The surface that this nanobody covers combines a helical stretch bearing alanines and a tryptophan, a neighboring tyrosine, and a short phenylalanine-bearing helix flanked by loops. It belongs to a DUF1364 domain-containing protein from Rhodobacterales. The structures described here, and all effects on binding, are predicted by computation and have not been measured.

Target sequence: MTIFIQNPALLPKVRSRALLDAAKDMPCTLRIASFLPGGKCSPQPTVVPCHIKSVGKGMGSKSSDLHVAAGCQACHDILDWRDKHGAEYIADRYAAALAWQVVNAIYETQHRWVEAGLIEVPGAEILK

Starting nanobody: QVQLVETGGGLVQAGGSLRLSCATSGFISDLNIMGWYRQAPGKERELVASIVGIDITDYADSVKGRFTISRDNAKNTISLEMNSLKPDDTAVYYCNILGQPPGEADNWGQGTQVTVSS

Co-folded model of the target and the binder:
Amino acid sequence: MTIFIQNPALLPKVRSRALLDAAKDMPCTLRIASFLPGGKCSPQPTVVPCHIKSVGKGMGSKSSDLHVAAGCQACHDILDWRDKHGAEYIADRYAAALAWQVVNAIYETQHRWVEAGLIEVPGAEILK
Amino acid sequence: QVQLVETGGGLVQAGGSLRLSCATSGFISDLNIMGWYRQAPGKERELVASIVGIDITDYADSVKGRFTISRDNAKNTISLEMNSLKPDDTAVYYCNILGQPPGEADNWGQGTQVTVSS
């Protein structure tokens, strides 16, 4: 079965300094360092907005600011392959878990923006 | 906060099989990534298997083809079927949620000892 996926590179990009600045105040939402033996997140204040690249995304441009995870130093280094050994370890063994954790990180980051009032959804309420 | 209780460990001969079970005492959604870890004396705790939902699984190279992780949402349990066990599989085995928030004391259970003799 072929799944049709709209090319994310063709979607309008959002740019917001307020969203990126708010991400720096979040706990790490990316939390992939723990997939490594003995790995754990770096302590604050190392969290930065980490743009999540879509499939087929060209090099040299960032994705939408809506597609950011708050990443600590350790997780950011893995995501960007600056920690090459860590990134290879996870990609070779836990690619599916990695992909789902990245999706969860985007979900959590966006939820935190909604809670902070930086993203408004007309007529919505935050449950529980 | 979820509490995790591992059972099913023991002493077996090389080539034998064991089934580990992880009982959870809180809600675990299909979006939570669950895993089995192991830690041998003097070594770092390492992930050996992970599961998302009921059938999206990953394995460490050293156990692939021998271990099977599974999830039973009705019983709130995560299992690890271990076949063709080797002495190198000797460790304390733990289950947990992958991607736990930083800075909190790790929410690990006591684990279950697996010892594989030749």

Residues are numbered sequentially along each chain, not by an antibody scheme. The nanobody meets the target with its three binding loops, CDR1 to CDR3, and with part of its framework. Each trial makes one or two replacements in the reference, the best design so far, and is judged against it. The starting nanobody is the first reference.

## Trial 1: G99T

In CDR3 of the binder, Gly99 forms a backbone hydrogen bond to the target's Arg31. With G99T, predicted binding is weaker, and the reference stays. Threonine keeps the bond and adds contact with the target's Gln101, so the cost may lie in fitting a side chain into a tight space, or in losing a backbone shape that glycine adopts easily.

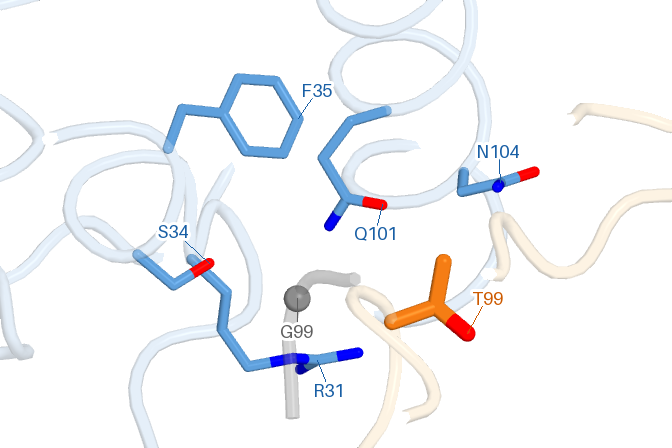
Close-up of G99T near the target's Arg31, Ser34 and Gln101, with the old side chain in gray, the new one in orange and target residues in blue. Here and below, any dashes link polar atoms that lie close in one sampled model; some don't hold up in repeat predictions, and the text doesn't count them.

## Trial 2: V52L and P101G

The binder's Val52, in CDR2, rests against the target's Trp100, while Pro101, in CDR3, lies on the target's Arg31. Together, V52L and P101G are predicted to be severely damaging and are dropped. No reliable bound arrangement emerges. Leucine might crowd the tryptophan, or glycine might loosen CDR3, but the effects cannot be separated.

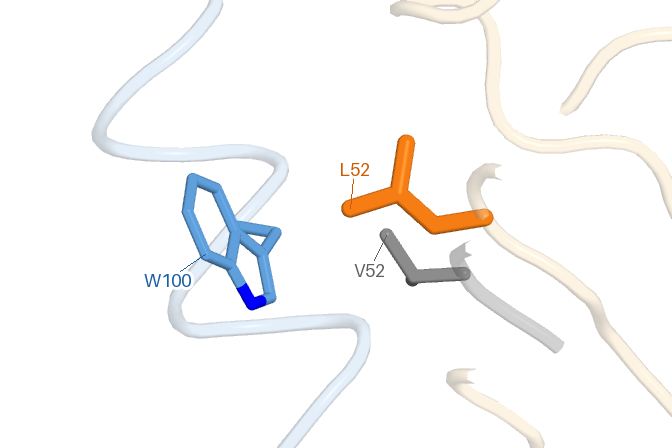
Close-up of V52L with the target's Trp100.

## Trial 3: V52Y and P101D

V52Y and P101D alter the same binder residues, which touch the target's Trp100 and Arg31, respectively. The calculation disfavors this pair, so neither is kept.

Tyr52 spreads over the target's Ala96, Ala97 and Trp100 and hydrogen-bonds to the Ala97 backbone, while Asp101 finds no lasting partner. Despite gains elsewhere, the binder's Asp58 loses its contact with the target's Arg93 and its bonds to the backbone of Ala96 and Ala97. The bulky ring may displace these interactions, though losing the proline could also matter.

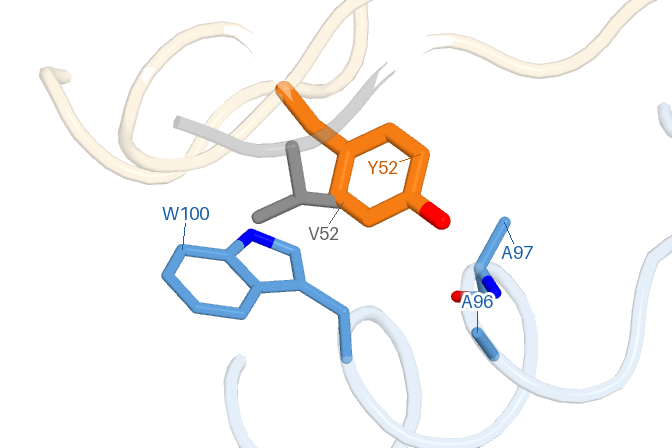
Close-up of V52Y with the target's Ala96, Ala97 and Trp100.

## Trial 4: P102L

Pro102 of CDR3 sits against the target's Cys41. P102L is predicted to be neutral, leaving the reference unchanged. Leucine only grazes the cysteine, which suggests that close contact here contributes little.

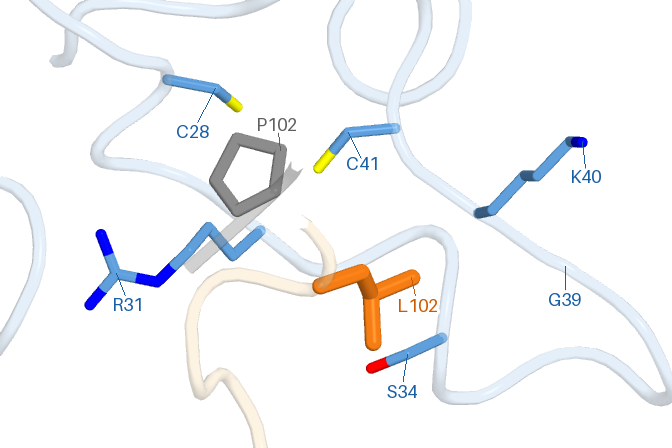
Close-up of P102L near the target's Arg31, Lys40 and Cys41.

## Trial 5: L31R and D58W

Leu31, in CDR1, touches the target's Trp100 and makes a backbone hydrogen bond to its Asn104. Asp58, in CDR2, contacts the target's Arg93, Tyr94 and Ala96 and bonds to the backbone of Ala96 and Ala97. When L31R and D58W are combined, predicted binding is much weaker, and both are discarded.

The complex cannot be modelled with confidence. Tryptophan could not reproduce the way a carboxylate accepts hydrogen bonds, which is a plausible cause, but the arginine may share the blame.

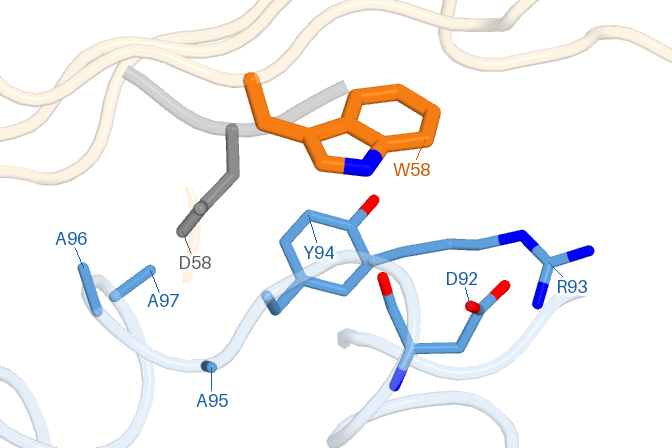
Close-up of D58W with the target's Arg93, Tyr94, Ala96 and Ala97.

## Trial 6: I33T

Ile33 of CDR1 nestles against the target's Ala97, Trp100 and Gln101. I33T is predicted to be strongly deleterious and is not retained. Threonine makes only glancing contact with Ala97 and Trp100. It branches like isoleucine but is smaller and more polar, so this largely nonpolar patch probably needs a fuller hydrocarbon side chain.

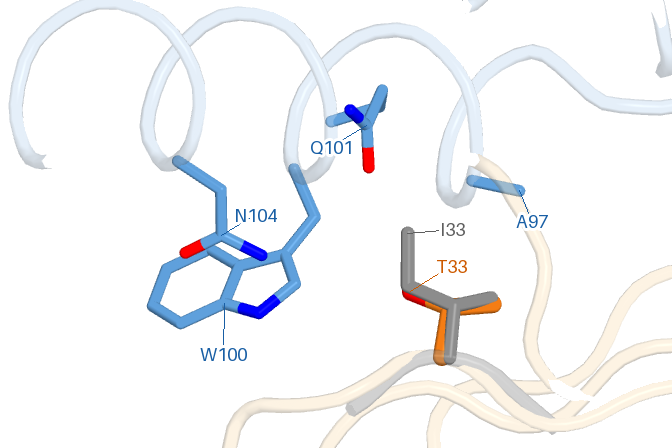
Close-up of I33T with the target's Ala97, Trp100 and Gln101.

## Trial 7: D58E

D58E lengthens the binder's Asp58, which lies against the target's Arg93, Tyr94 and Ala96 and bonds to the backbone of Ala96 and Ala97. Predicted binding is stronger, and this design becomes the reference.

Glutamate preserves those interactions and also bonds to the backbone of the target's Ala95, although the binder's Glu44 slips off the target's Pro37. These alanines begin a helix, where backbone NH groups lack partners within the helix and welcome a negative charge. The extra methylene probably lets the carboxylate cap them more completely.

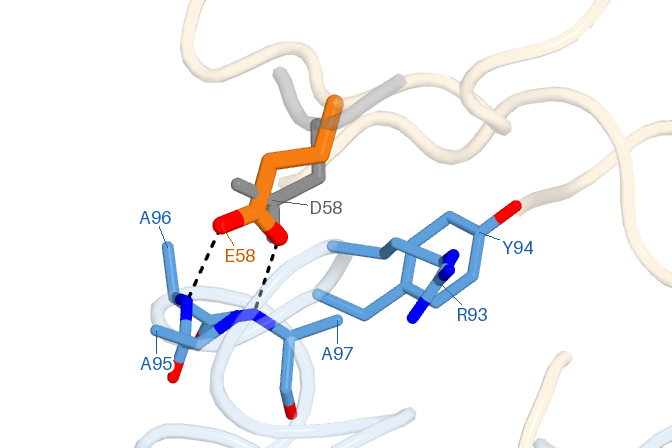
Close-up of D58E with the target's Arg93, Tyr94, Ala95, Ala96 and Ala97.

## Trial 8: L98F and P102G

Within CDR3, Leu98 leans on the target's Phe35 and Pro102 on its Cys41. L98F with P102G is predicted to be tolerated, without a gain that would change the reference. Phe98 still meets Phe35, now joined by the binder's Leu47, while Gly102 merely brushes the target's Glu108 and Arg112. Both replacements may matter little, or their effects may cancel.

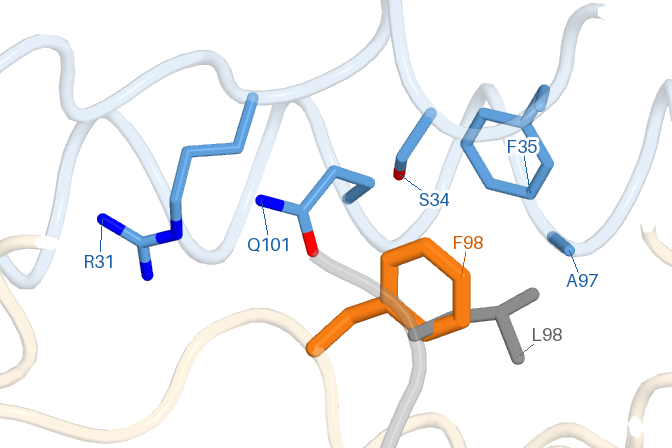
Close-up of L98F with the target's Ser34, Phe35 and Ala97.

## Trial 9: L98P

L98P puts proline in place of the binder leucine that touches the target's Phe35. Predicted binding is essentially unchanged, so leucine stays.

Proline maintains the contact, and the binder's Leu47 also reaches Phe35. In CDR1, Leu31 loses its hold on the target's Trp100 and Asn104, while Asn32 gains a hydrogen bond to Asn104. In this setting, the gains and losses seem to balance.

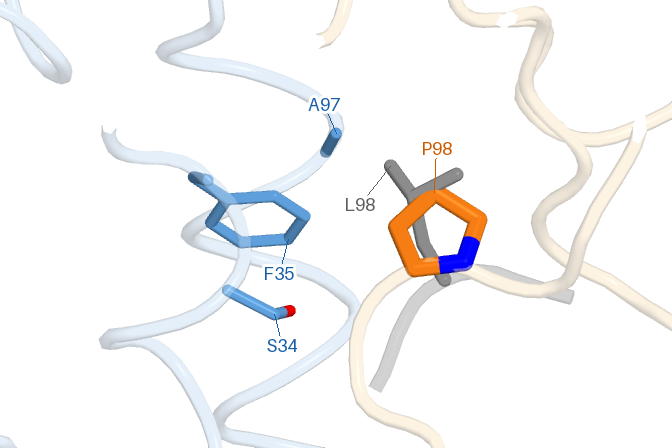
Close-up of L98P with the target's Ser34, Phe35 and Ala97.

## Trial 10: Q100I

Gln100 of CDR3 only skims the target's Arg31. Q100I is predicted to be advantageous and joins Glu58 in the new reference. Isoleucine settles against the target's Ser34. Exchanging a flexible, poorly engaged polar side chain for a branched nonpolar one may improve the local fit and steady the loop.

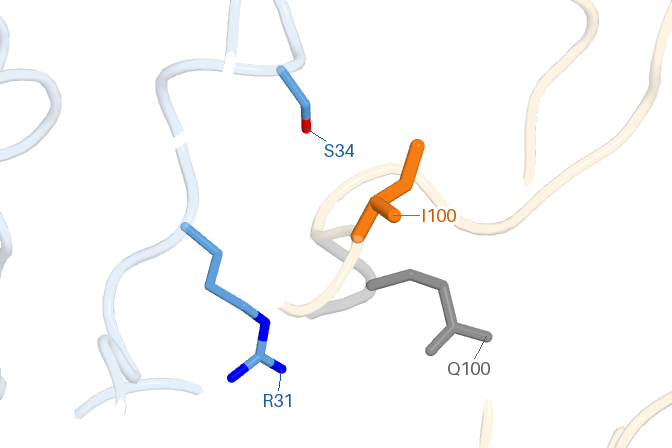
Close-up of Q100I with the target's Arg31 and Ser34.

## Trial 11: L98P with Ile100 present

In the current reference, the binder's Leu98 touches the target's Phe35 and also forms a backbone hydrogen bond to its Ser34. Here L98P is disfavored by the calculation and set aside.

Proline keeps the Phe35 contact but not the bond. The binder's Gly99 bonds to Ser34 instead, and its Ser50 loses contact with the target's Tyr94. Proline restricts the backbone and has no NH to donate, which may matter more now that this position makes a hydrogen bond. A replacement that is neutral in one design need not be neutral in the next.

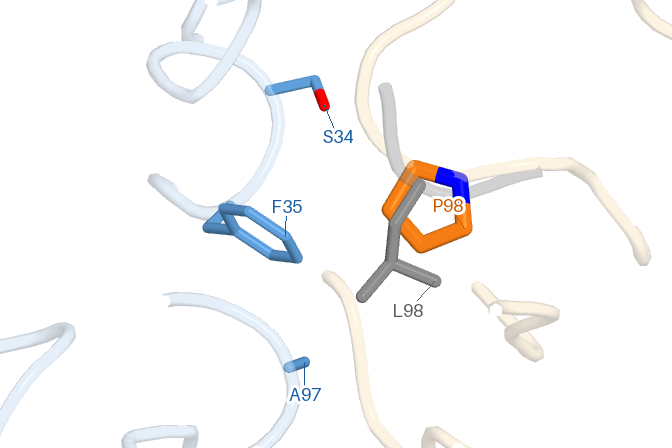
Close-up of L98P in the Ile100 design, with the target's Ser34, Phe35 and Ala97.

## Trial 12: E58D

The binder's Glu58 contacts the target's Tyr94 and Ala96 and bonds to the backbone from Ala95 through Ala97. E58D, which restores the original residue, is predicted to be highly damaging, and glutamate remains.

Aspartate touches the target's Arg93 but no longer bonds to Ala95. The binder's Ser50 and Val52 also part from the target's Tyr94 and Ala97, respectively. Since the charge is the same, reach is the likely explanation, as in trial 7.

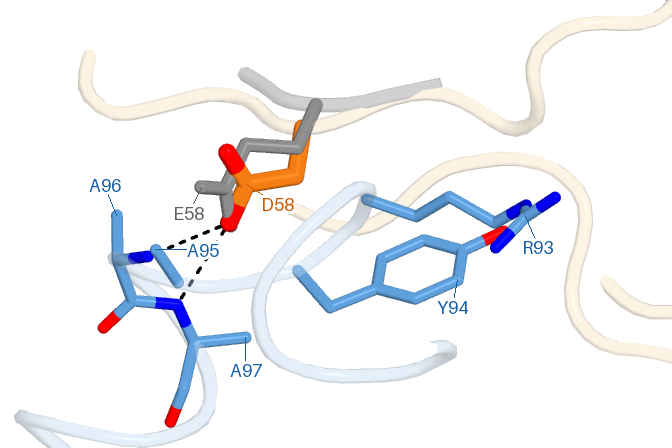
Close-up of E58D with the target's Arg93, Tyr94, Ala95, Ala96 and Ala97.

## Trial 13: S50T

S50T adds a methyl group to Ser50, a CDR2 residue lying against the target's Tyr94. Predicted binding is weaker, so serine is retained.

Threonine touches both Tyr94 and the target's Ala97. In the binder's framework, Tyr37 gains a bond to the backbone of the target's Ser34, and Leu47 meets the target's Phe35. These added contacts do not explain the decline, though the methyl may strain a close fit.

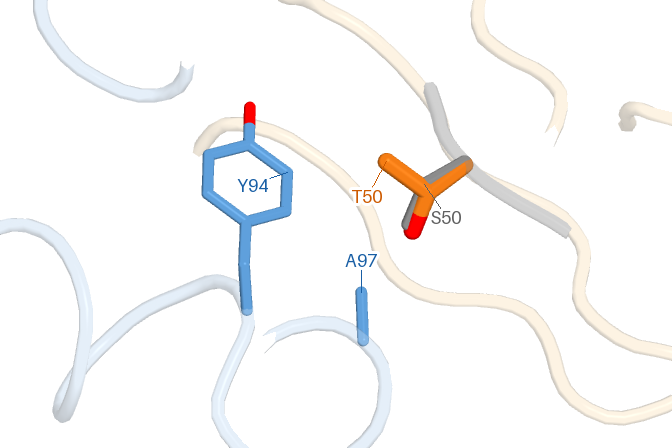
Close-up of S50T with the target's Tyr94 and Ala97.

## Trial 14: G99V

G99V places a branched nonpolar side chain on the binder's Gly99, whose backbone bonds to the target's Arg31. The calculation strongly disfavors it, and the reference stands. Valine touches the target's Gln101, but the Arg31 bond disappears and the binder's Pro102 leaves the target's Cys41. As with threonine, the loop seems to accommodate a side chain poorly.

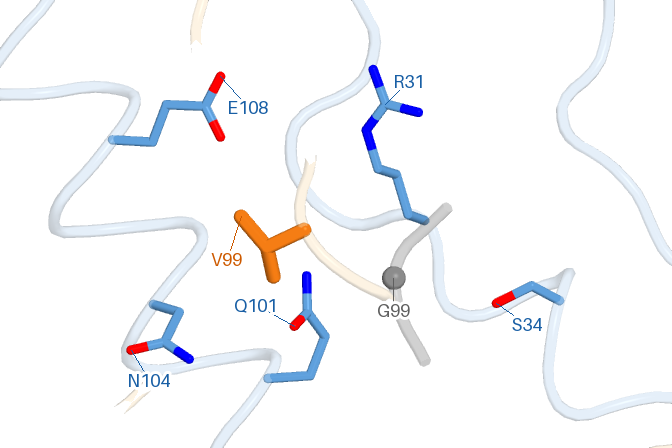
Close-up of G99V with the target's Arg31, Ser34 and Gln101.

## Trial 15: G99L

G99L tests leucine, which branches farther from the backbone, at the same binder glycine bonded to the target's Arg31. This replacement is predicted to be very deleterious and is dropped.

Leucine keeps the bond and reaches the target's Gln101 and Asn104. The binder's Leu47 gains contact with the target's Phe35, while its Glu46 loses the target's Pro37. Because threonine and leucine both preserve the Arg31 bond, limited space or glycine's backbone freedom better explains the pattern at this position.

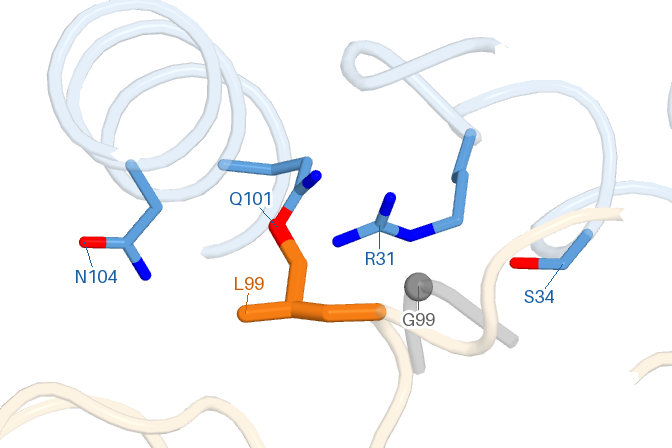
Close-up of G99L with the target's Arg31, Gln101 and Asn104.

## Trial 16: V52A

The binder's Val52 now touches the target's Ala97 as well as Trp100. Trimming it with V52A is predicted to be damaging, so valine stays.

Alanine reaches only Trp100, which the binder's Ile56 also comes to touch, and the binder's Pro102 loses a contact with the target's Arg31. Alanine probably underfills the site. The larger residues tried here also fare poorly, though each came with a second replacement.

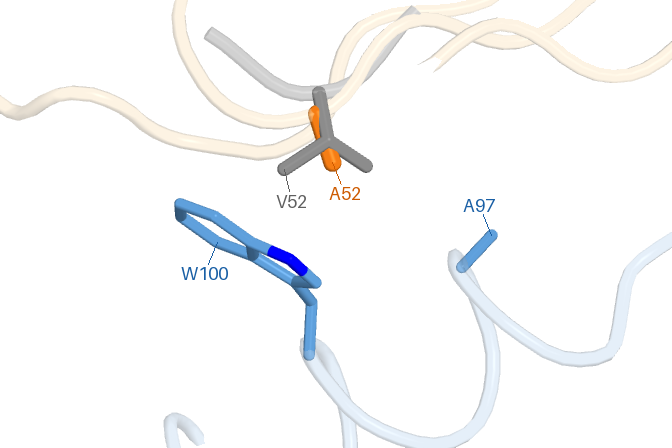
Close-up of V52A with the target's Ala97 and Trp100.

## Trial 17: L31N and G103E

In this reference, neither Leu31 of CDR1 nor Gly103 of CDR3 makes lasting contact with the target. L31N and G103E together are predicted to be beneficial, and both enter the reference.

Neither new residue engages the target steadily, while the binder's Ile33 and Pro102 lose contact with the target's Ala97 and Arg31, respectively. The contacts therefore do not account for the gain. Polar residues may suit these positions or alter loop shape, but neither replacement can be credited alone.

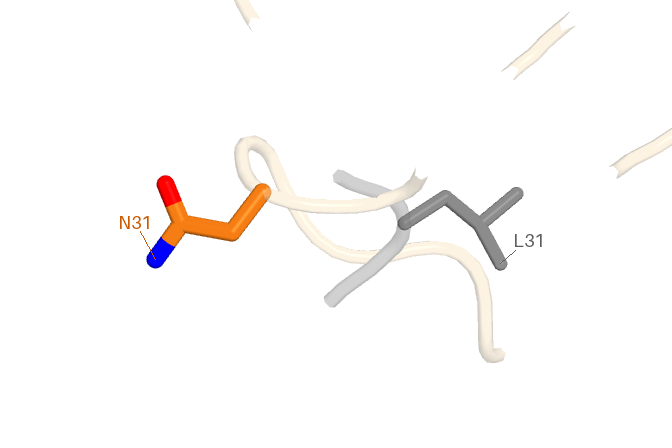
Close-up of L31N, with the old binder laid onto the new pose and no target residue near enough to be drawn.

## Trial 18: L98F

L98F, this time on its own, enlarges the binder's Leu98 where it meets the target's Phe35. Predicted binding is weaker, and leucine is kept.

Phenylalanine touches the target's Ser34 and Phe35, and the binder's Ile33, Leu47 and Pro102 gain contacts with the target's Ala97, Phe35 and Arg31, respectively. Nothing in these contacts explains the loss. The neutral prediction in trial 8 involved a different reference and an accompanying replacement, so the ring's effect may depend on its surroundings.

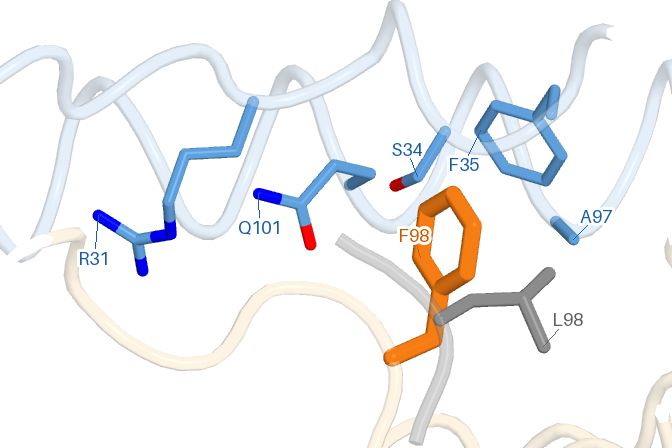
Close-up of L98F with the target's Arg31, Ser34, Phe35 and Ala97.

## What this target wants from a binder

The best design comes from trial 17 and carries L31N, D58E, Q100I and G103E. Its interface is modelled with confidence, and its predicted binding is much stronger than that of the starting nanobody.

Final nanobody: QVQLVETGGGLVQAGGSLRLSCATSGFISDNNIMGWYRQAPGKERELVASIVGIDITEYADSVKGRFTISRDNAKNTISLEMNSLKPDDTAVYYCNILGIPPEEADNWGQGTQVTVSS

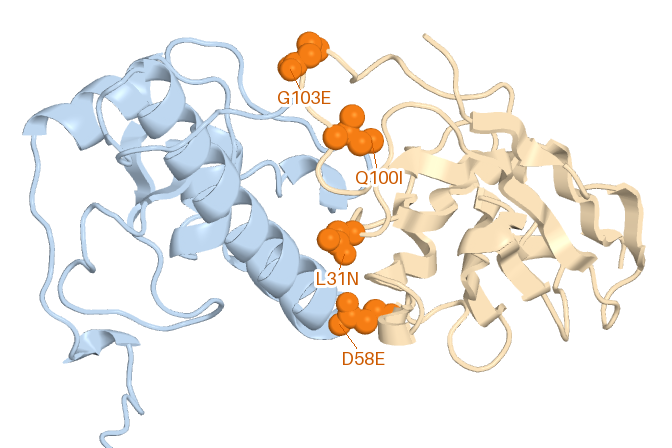
The whole final complex, with the target in pale blue, the binder in pale orange and the side chains that differ from the start as orange spheres.

The predictions favor glutamate at binder position 58, long enough to cap the target's helix from Ala95 through Ala97. Beside it, they favor nonpolar side chains against the target's Trp100, supplied by Ile33 and Val52, and the small Ser50 against the target's Tyr94.

In CDR3, they favor leucine at 98 against the target's Phe35, glycine at 99 beside its Arg31, and isoleucine at 100, whose backbone bonds to the target's Ser34 in the final model. Position 102 appears more forgiving, and Asn31 and Glu103 are supported only as a pair.

The framework also carries the modelled interface, although no trial alters it. The binder's Glu44, Arg45 and Glu46 meet the target's loop at Pro37 and Gly38, its Leu47 and Ala60 bond through their backbones to the target's Tyr94, and its Asp61 forms a salt bridge with the target's Arg93.

The predictions argue against shortening the binder's Glu58, making Ile33 smaller and polar, trimming Val52, enlarging Ser50 or giving Gly99 a side chain. Proline and phenylalanine at 98 are at best neutral. Added contacts often accompany weaker predicted binding, so the calculations favor side chains that fit their site over those that simply touch more of the target.